Fitting a nanobody to a helical face of a sigma factor

The site on this Streptosporangiaceae sigma factor posed a problem of mixed chemistry. Its helices exposed leucine, methionine and phenylalanine beside polar and charged side chains, so a binder had to cover a greasy patch without stranding the charges around it. Structures and outcomes were all computed, with each mutation's effect inferred from a predicted interface rather than measured.

The target sequence was: MDPNDSFREFMAVHQQSLMRTAYLLTGDAHLAEDLLQSVLLKVLGRWPKLADVTSPQAYARKALVNQYIS

The starting nanobody was: QVQLQESGGGLVQAGGSLRLSCAASGRTFSRAMVGWFRKAPGKEREFVAAISMSSGRTYYADSVKGRFAFSRDNAKNTVYLQMNSLKPEDTAVYYCVALVLFYTDSGTSYYDPYWGQGTQVTVSS

Structure prediction before any mutation:
């Protein structure tokens, strides 16, 4: 499978849940979009490794929290 | 569909500077996060920097903070990574990446990833 296709499938399943987390953290739609996009770009760059882990959405959610705190 | 073209790589002495460019064809970057990753032999691919095309907010890996500066030119659909005070450990193939936000006719959104072909940066001691 093309690695971009598996990333697209991950996003299709989890995007709304991850955006809700980003919005809960930031309280603002624009800030939530920037936060989520920055985290997802980092996830994309590591996707070959992350696609094989048990819960890449848990990794992404933790990354949202960590990026927000920074 | 979006195609990304990197340029500006090359060979430079330690302490020198290079400017990388990444230009998109076919679409504007207006709702994208654009960034750079680098891959050196024997190492995992590493996040370098990112810029939000909508807000202009920038993000940097700790290893490059203060040395690299990311900027955008929305009119030219291009981003620039100014790399100063280069070190041999910055040697890698640098890949432009874009995560582009699209909306469907029904108003839902999705993100689509695009990668460039890579440009070699080599820093000699």
């Amino acid at each position: 499978m093309d690695p971009n296709d598996s990333f697209r499938e991950f996003m299709a399943v989890h995007q709304q849940s991850l955006m809700r987390t980003a919005y809960l953290l930031t309280g603002d739609a624009h800030l939530a979009e920037d936060l989520l996009q920055s985290v997802l770009l980092k996830v994309l760059g590591r996707w070959p490794k992350l696609a094989d882990v048990t819960s890449p959405q848990a990794y992404a959610r933790k990354a949202l929290v960590n990026q927000y705190i920074s | 569909q979006v195609q990304l073209q990197e340029s500006g790589g090359g060979l430079v002495q330690a302490g020198g500077s290079l400017r990388l460019s990444c230009a998109a064809s076919g679409r504007t970057f207006s709702r994208a996060m654009v960034g750079w990753f680098r891959k050196a032999p024997g190492k995992e691919r590493e996040f370098v920097a990112a810029i939000s095309m909508s807000s202009g907010r920038t993000y940097y890996a700790d290893s490059v903070k203060g040395r690299f500066a990311f900027s955008r030119d929305n009119a030219k659909n291009t981003v620039y990574l100014q790399m100063n005070s280069l070190k041999p450990e910055d040697t890698a193939v640098y890949y432009c990446v874009a995560l582009v936000l699209f909306y469907t006719d029904s108003g839902t959104s999705y993100y689509d990833p695009y990668w460039g072909q890579g440009t070699q940066v080599t820093v000699s001691s």

Residues are numbered sequentially along each chain, not by an antibody scheme. At the outset, the binder's CDR3 and framework covered target Phe7, Met11, Leu40, Leu41 and Leu44, while CDR1 faced target Glu33 and CDR2 faced target Asp34. Each design was made from the incumbent, the best so far, and compared with it.

The first design, L99M with D112Y in CDR3, was predicted to weaken binding greatly. Met99 kept the leucine's contacts and also reached target Leu44, but Tyr112 merely lay against target Arg8, where the aspartate had formed a salt bridge. Losing that charge pair was a plausible cost.

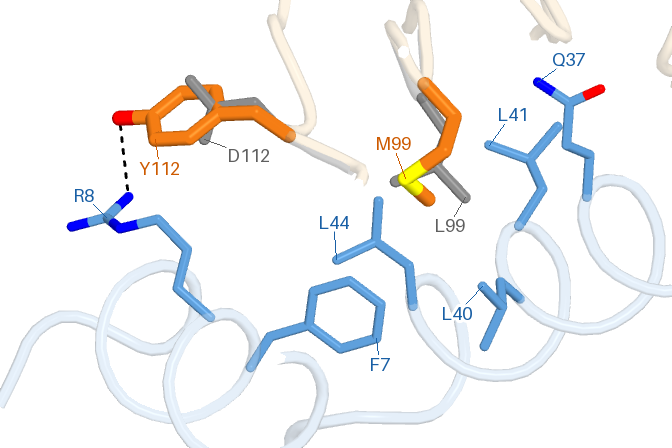
L99M and D112Y near target Phe7, Arg8 and Leu41, with old side chains gray, new ones orange and target residues blue. Throughout, dashed lines are the polar contacts of just the one model drawn; only those that persist from model to model count as bonds in the text.

V34M in CDR1, with S109D and P113L in CDR3, ranked higher and became the incumbent. Leu113 gave up the proline's packing on target Asn4, Phe7 and Arg8, but kept Leu44 and made a backbone hydrogen bond to Arg8, perhaps using the amide hydrogen that proline lacks. Asp109 retained only a backbone bond to target Gln15, and Met34 remained peripheral. No one mutation could be credited.

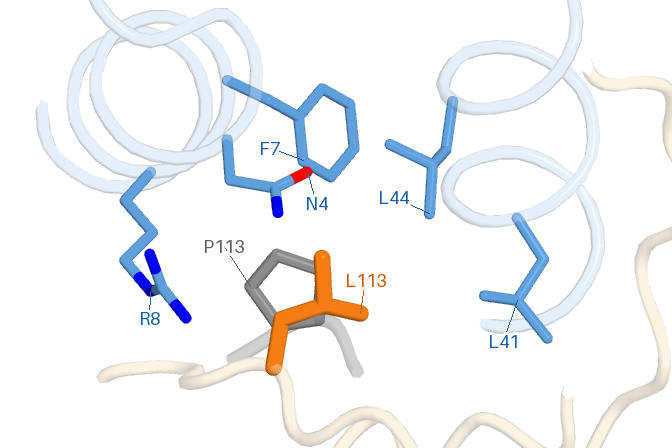
P113L beside target Asn4, Phe7, Arg8 and Leu44.

R31H in CDR1 and Y59T in CDR2 were predicted to weaken binding. His31 reduced the salt bridge with target Glu33 to a hydrogen bond, and the short Thr59 scarcely reached target Ser38 and Gln67, against which the tyrosine had packed. Either loss could have mattered.

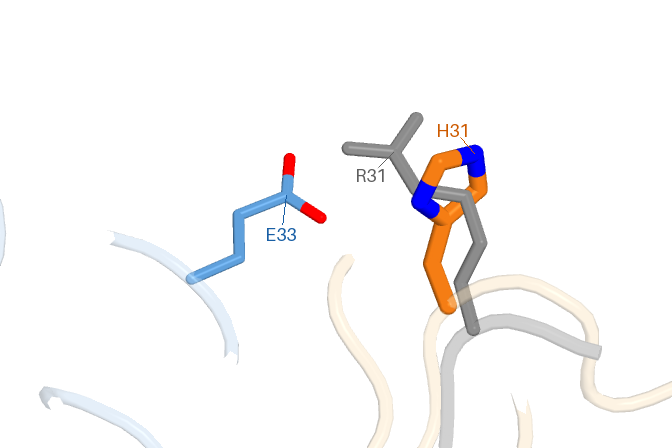
R31H beside target Glu33.

A32S in CDR1 and T108E in CDR3 were predicted to be advantageous, and both were carried forward. Binder residue 32 only grazed target Gln37 before and after, and residue 108 had no stable partner, so the contacts did not explain the gain.

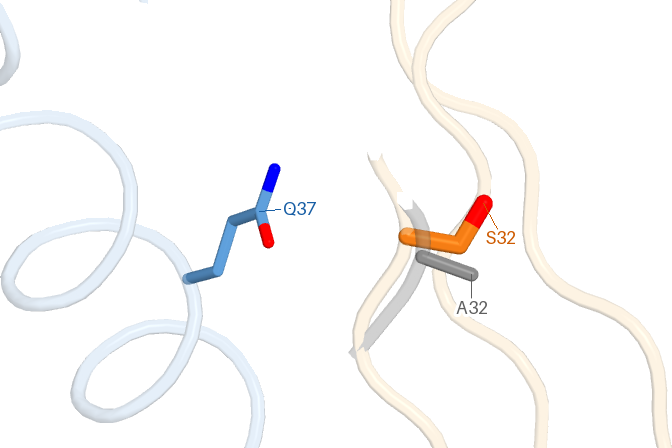
A32S beside target Gln37.

With F29S in CDR1 and D109E in CDR3, the design was predicted to bind more tightly and took over as incumbent. Binder residue 29 made no lasting contact in either form. Glu109 kept the backbone bond to target Gln15 but brought its charge near target Glu33, normally a liability. The contacts offered no clear reason for the improvement.

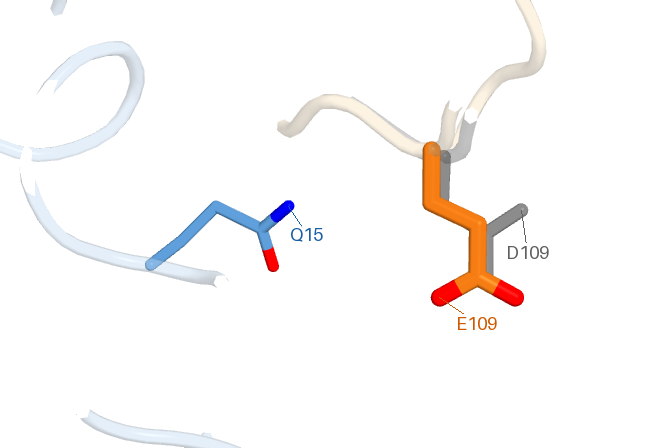
D109E beside target Gln15.

R57K in CDR2 with Y111W in CDR3 ranked far lower. Lysine kept the charge but lost the arginine's salt bridge to target Asp34. Trp111 reached target Met19, yet gave up the tyrosine's packing on Leu40 and its hydrogen bond to Gln37, suggesting that the larger ring fitted less well.

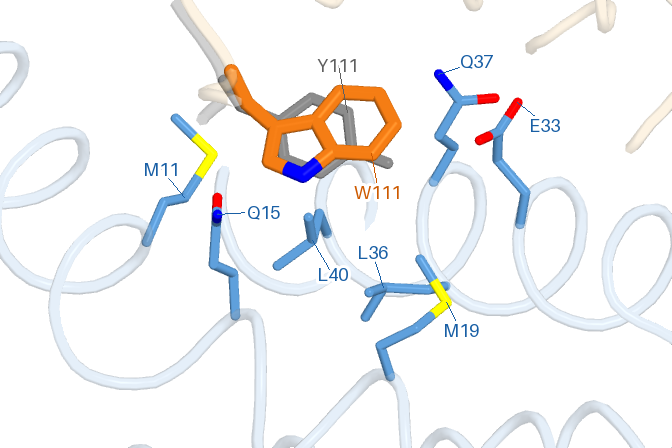
Y111W among target Met11, Gln15, Met19, Gln37 and Leu40.

The CDR1 pair R31Y and M33T was predicted to be highly damaging. Tyr31 could not replace the salt bridge to target Glu33. Thr33 hydrogen-bonded to target Gln37 but lost the methionine's packing on Asp34 and Ser38. The new polar contacts apparently did not repay the lost charge and reach.

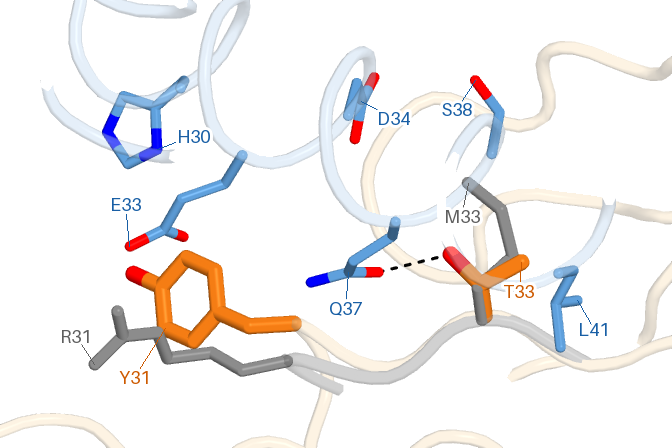
M33T and R31Y near target Glu33, Asp34, Gln37 and Ser38.

S32Q, S55A and L113P, one in each CDR, were predicted to weaken binding sharply. Gln32 stayed marginal, while Ala55 lacked the hydroxyl that had bonded to target Asp34. Pro113 recovered its original packing but forfeited the backbone bond to target Arg8, and binder Leu99 lost target Met11 and Gln37.

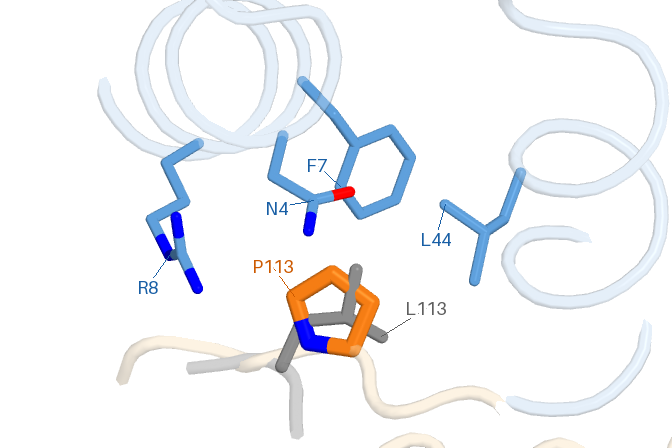
L113P beside target Asn4, Phe7, Arg8 and Leu44.

Y111T with L113Y in CDR3 ranked lower. Thr111 hydrogen-bonded to target Gln15 but no longer reached Gln37 or Leu40. Tyr113 kept the backbone bond to target Arg8 and spread onto Phe7 and Met11, while binder Phe37 lost target Leu44. A ring at 113 seemingly could not stand in for the one at 111.

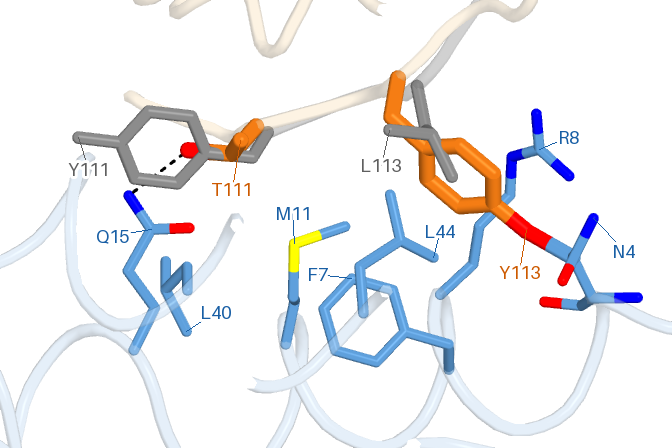
L113Y and Y111T near target Phe7, Arg8, Met11, Gln15 and Leu40.

Combining S32N in CDR1 with E109N and L113D in CDR3 was predicted to make binding much weaker. Asn32 hardly engaged the target, and Asn109 bonded to target Gln15 through its side chain instead of its backbone. Asp113 gained a salt bridge to target Arg8, but put a carboxylate against the hydrophobic Leu44. Binder Met33 and Leu99 both lost target Leu41, so the nonpolar core may have suffered.

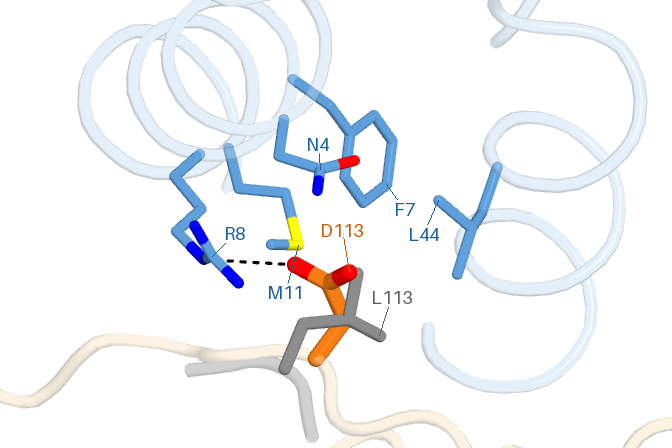
L113D beside target Phe7, Arg8 and Leu44.

S32T in CDR1 and L99W in CDR3 ranked far below the incumbent. Thr32 was as peripheral as the serine. Trp99 picked up target Phe7 but left Leu40 and Leu41, and binder Tyr111 lost target Met11 and Leu40. The indole was probably too bulky for the leucine's place.

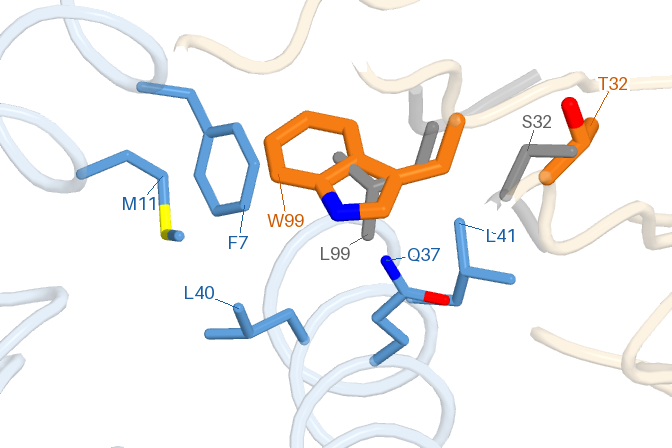
L99W and S32T near target Phe7, Met11, Gln37, Leu40 and Leu41.

The design with S52N in CDR2 and Y111L in CDR3 was predicted to bind much more weakly. Asn52 preserved the hydrogen bond to target Asp34, though binder Ser55 lost its own. Leu111 shifted toward target Leu36, abandoning Met11, Leu40 and the hydrogen bond to Gln37. Like tryptophan and threonine, it failed to reproduce the tyrosine's mix of packing and polar contact.

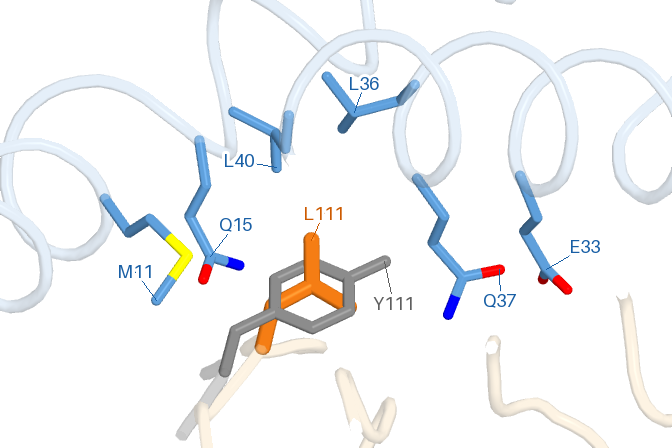
Y111L among target Met11, Gln15, Leu36, Gln37 and Leu40.

S52K and Y59H in CDR2 were predicted to be tolerated, ranking about level with the incumbent, which stayed. Lys52 traded its bond with target Asp34 for a salt bridge to Glu33 and a hydrogen bond to Gln37. His59 still packed on target Ser38 and now bonded to Asp34 and Gln67. These gains may have offset the lost bonds from binder residues 52 and 55.

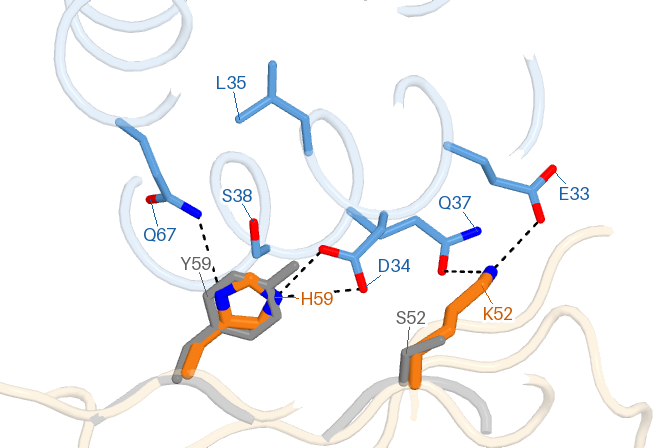
Y59H and S52K near target Glu33, Asp34, Gln37, Ser38 and Gln67.

R31Y with S32I in CDR1 was predicted to weaken binding. Tyr31 packed on target Glu33 and hydrogen-bonded to His30, but the salt bridge was gone, as was the bond from binder Tyr111 to target Gln37. Ile32 added no real contact. A neutral ring again seemed a poor substitute for the arginine.

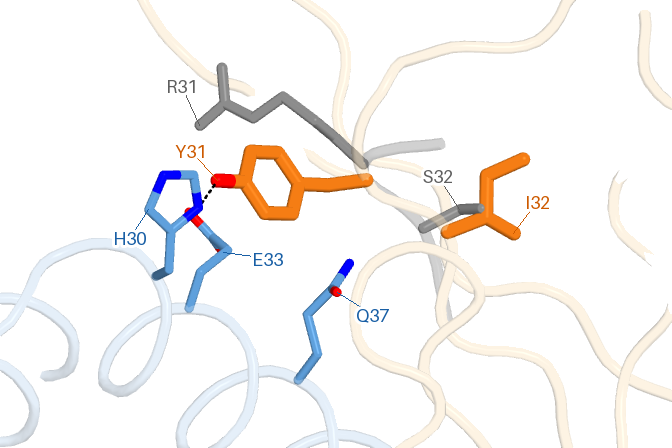
R31Y and S32I near target His30, Glu33 and Gln37.

For S55K in CDR2 and D112M in CDR3, the prediction was a large loss of binding. Lys55 rested against target Asp34 without a salt bridge or the serine's hydrogen bond. Met112 lost target Arg8 and found no other partner. Both designs that removed binder Asp112 had fared badly, though neither changed it alone.

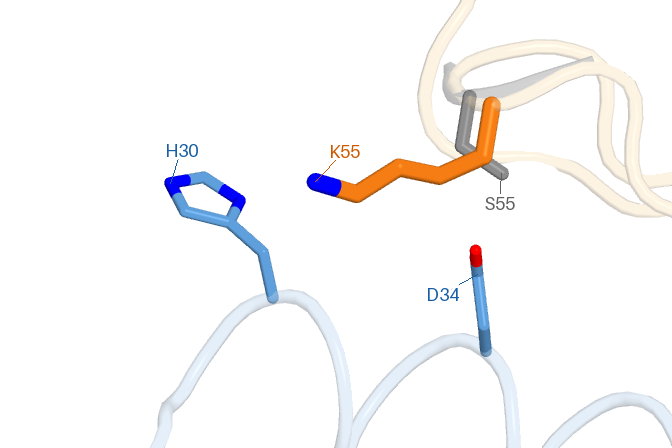
S55K beside target His30 and Asp34.

A50E in CDR2 with L99Y in CDR3 ranked much lower. Where the alanine had only brushed target Leu41, Glu50 packed on it, bonded to Ser38 and formed a salt bridge with Lys42. However, binder Tyr59 lost target Ser38 and Gln67, and Tyr99 lost the leucine's contact with target Leu41. Crowding at either position could have outweighed the new charge pair.

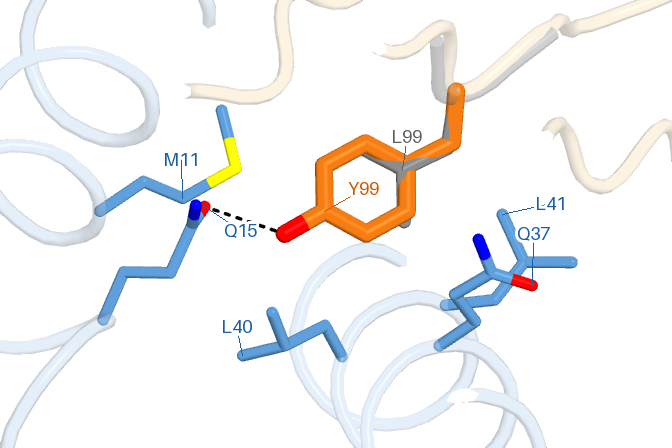
L99Y among target Met11, Gln37, Leu40 and Leu41.

R31E and S32D in CDR1, with S54D in CDR2, were predicted to be severely damaging. Glu31 faced target Glu33 with a like charge in place of a salt bridge. Asp32 remained marginal, and Asp54, whose serine had grazed target Asp34, bonded to His30. Three carboxylates beside an acidic patch probably brought repulsion.

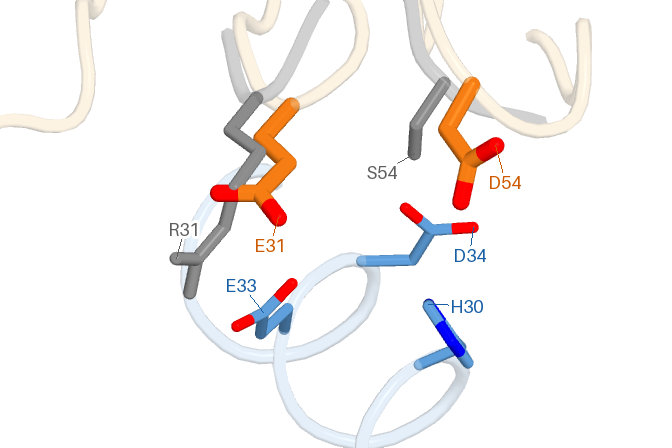
R31E and S54D near target His30, Glu33 and Asp34.

S32R in CDR1, with S54R and R57K in CDR2, left predicted binding about unchanged, and the incumbent stayed. Arg32 made little contact. Lys57 again lost the salt bridge to target Asp34, but Arg54 supplied one and also packed on His30 and bonded to its backbone. Asp34 seemed able to take its cationic partner from either position.

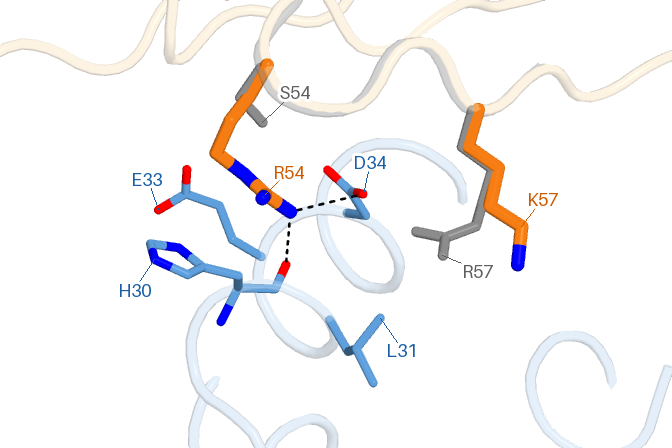
S54R and R57K near target His30, Glu33 and Asp34.

R31D and S32E in CDR1, with S55G in CDR2, were predicted to weaken binding greatly. Asp31 set a like charge beside target Glu33, Glu32 only skimmed target Gln37, and Gly55 lost the hydrogen bond to target Asp34. Repulsion was again a likely contributor.

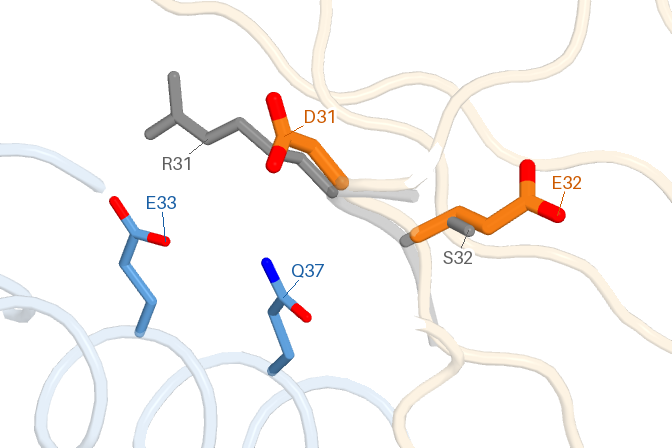
R31D and S32E near target Glu33 and Gln37.

The best design overall was therefore the fifth, carrying F29S, A32S, V34M, T108E, S109E and P113L. It ranked far above the start, and its interface was predicted with confidence.

Its sequence was: QVQLQESGGGLVQAGGSLRLSCAASGRTSSRSMMGWFRKAPGKEREFVAAISMSSGRTYYADSVKGRFAFSRDNAKNTVYLQMNSLKPEDTAVYYCVALVLFYTDSGEEYYDLYWGQGTQVTVSS

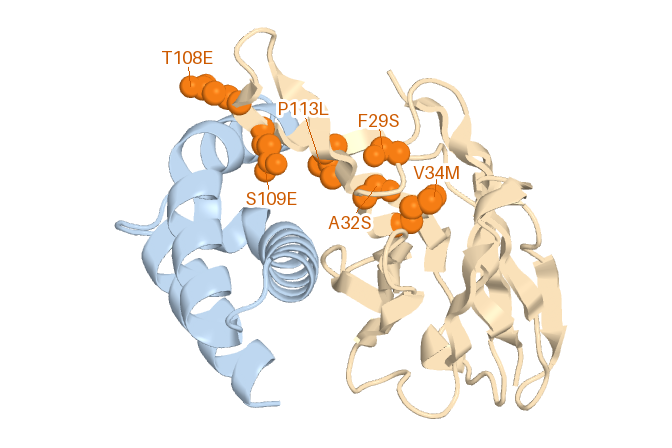
The final complex, with the target pale blue, the binder pale orange and side chains that differ from the start as orange spheres.

Because mutations always came in groups, the preferences of single positions remained inferences. At the center, the predictions favored moderately sized nonpolar side chains: binder Leu99 on target Met11, Leu40 and Leu41, Leu113 on Leu44 with its backbone bonded to Arg8, and Met33 across Gln37, Ser38 and Leu41. Binder Tyr111 was preferred to every replacement tried, packing on target Met11 and Leu40 while bonding to Gln37. Framework Phe37, Phe47 and Trp115 extended this surface but were never varied.

Around the rim, the predictions favored matched charges: binder Arg31 for target Glu33, Asp112 for target Arg8, and an arginine at 57, or possibly 54, for target Asp34, supported by hydrogen-bonding groups such as Ser52 and Ser55 and a ring at 59. They disfavored acids at binder positions 31 and 32, large aromatics at 99, and new polar contacts gained at the expense of packing on target Leu40 and Leu41.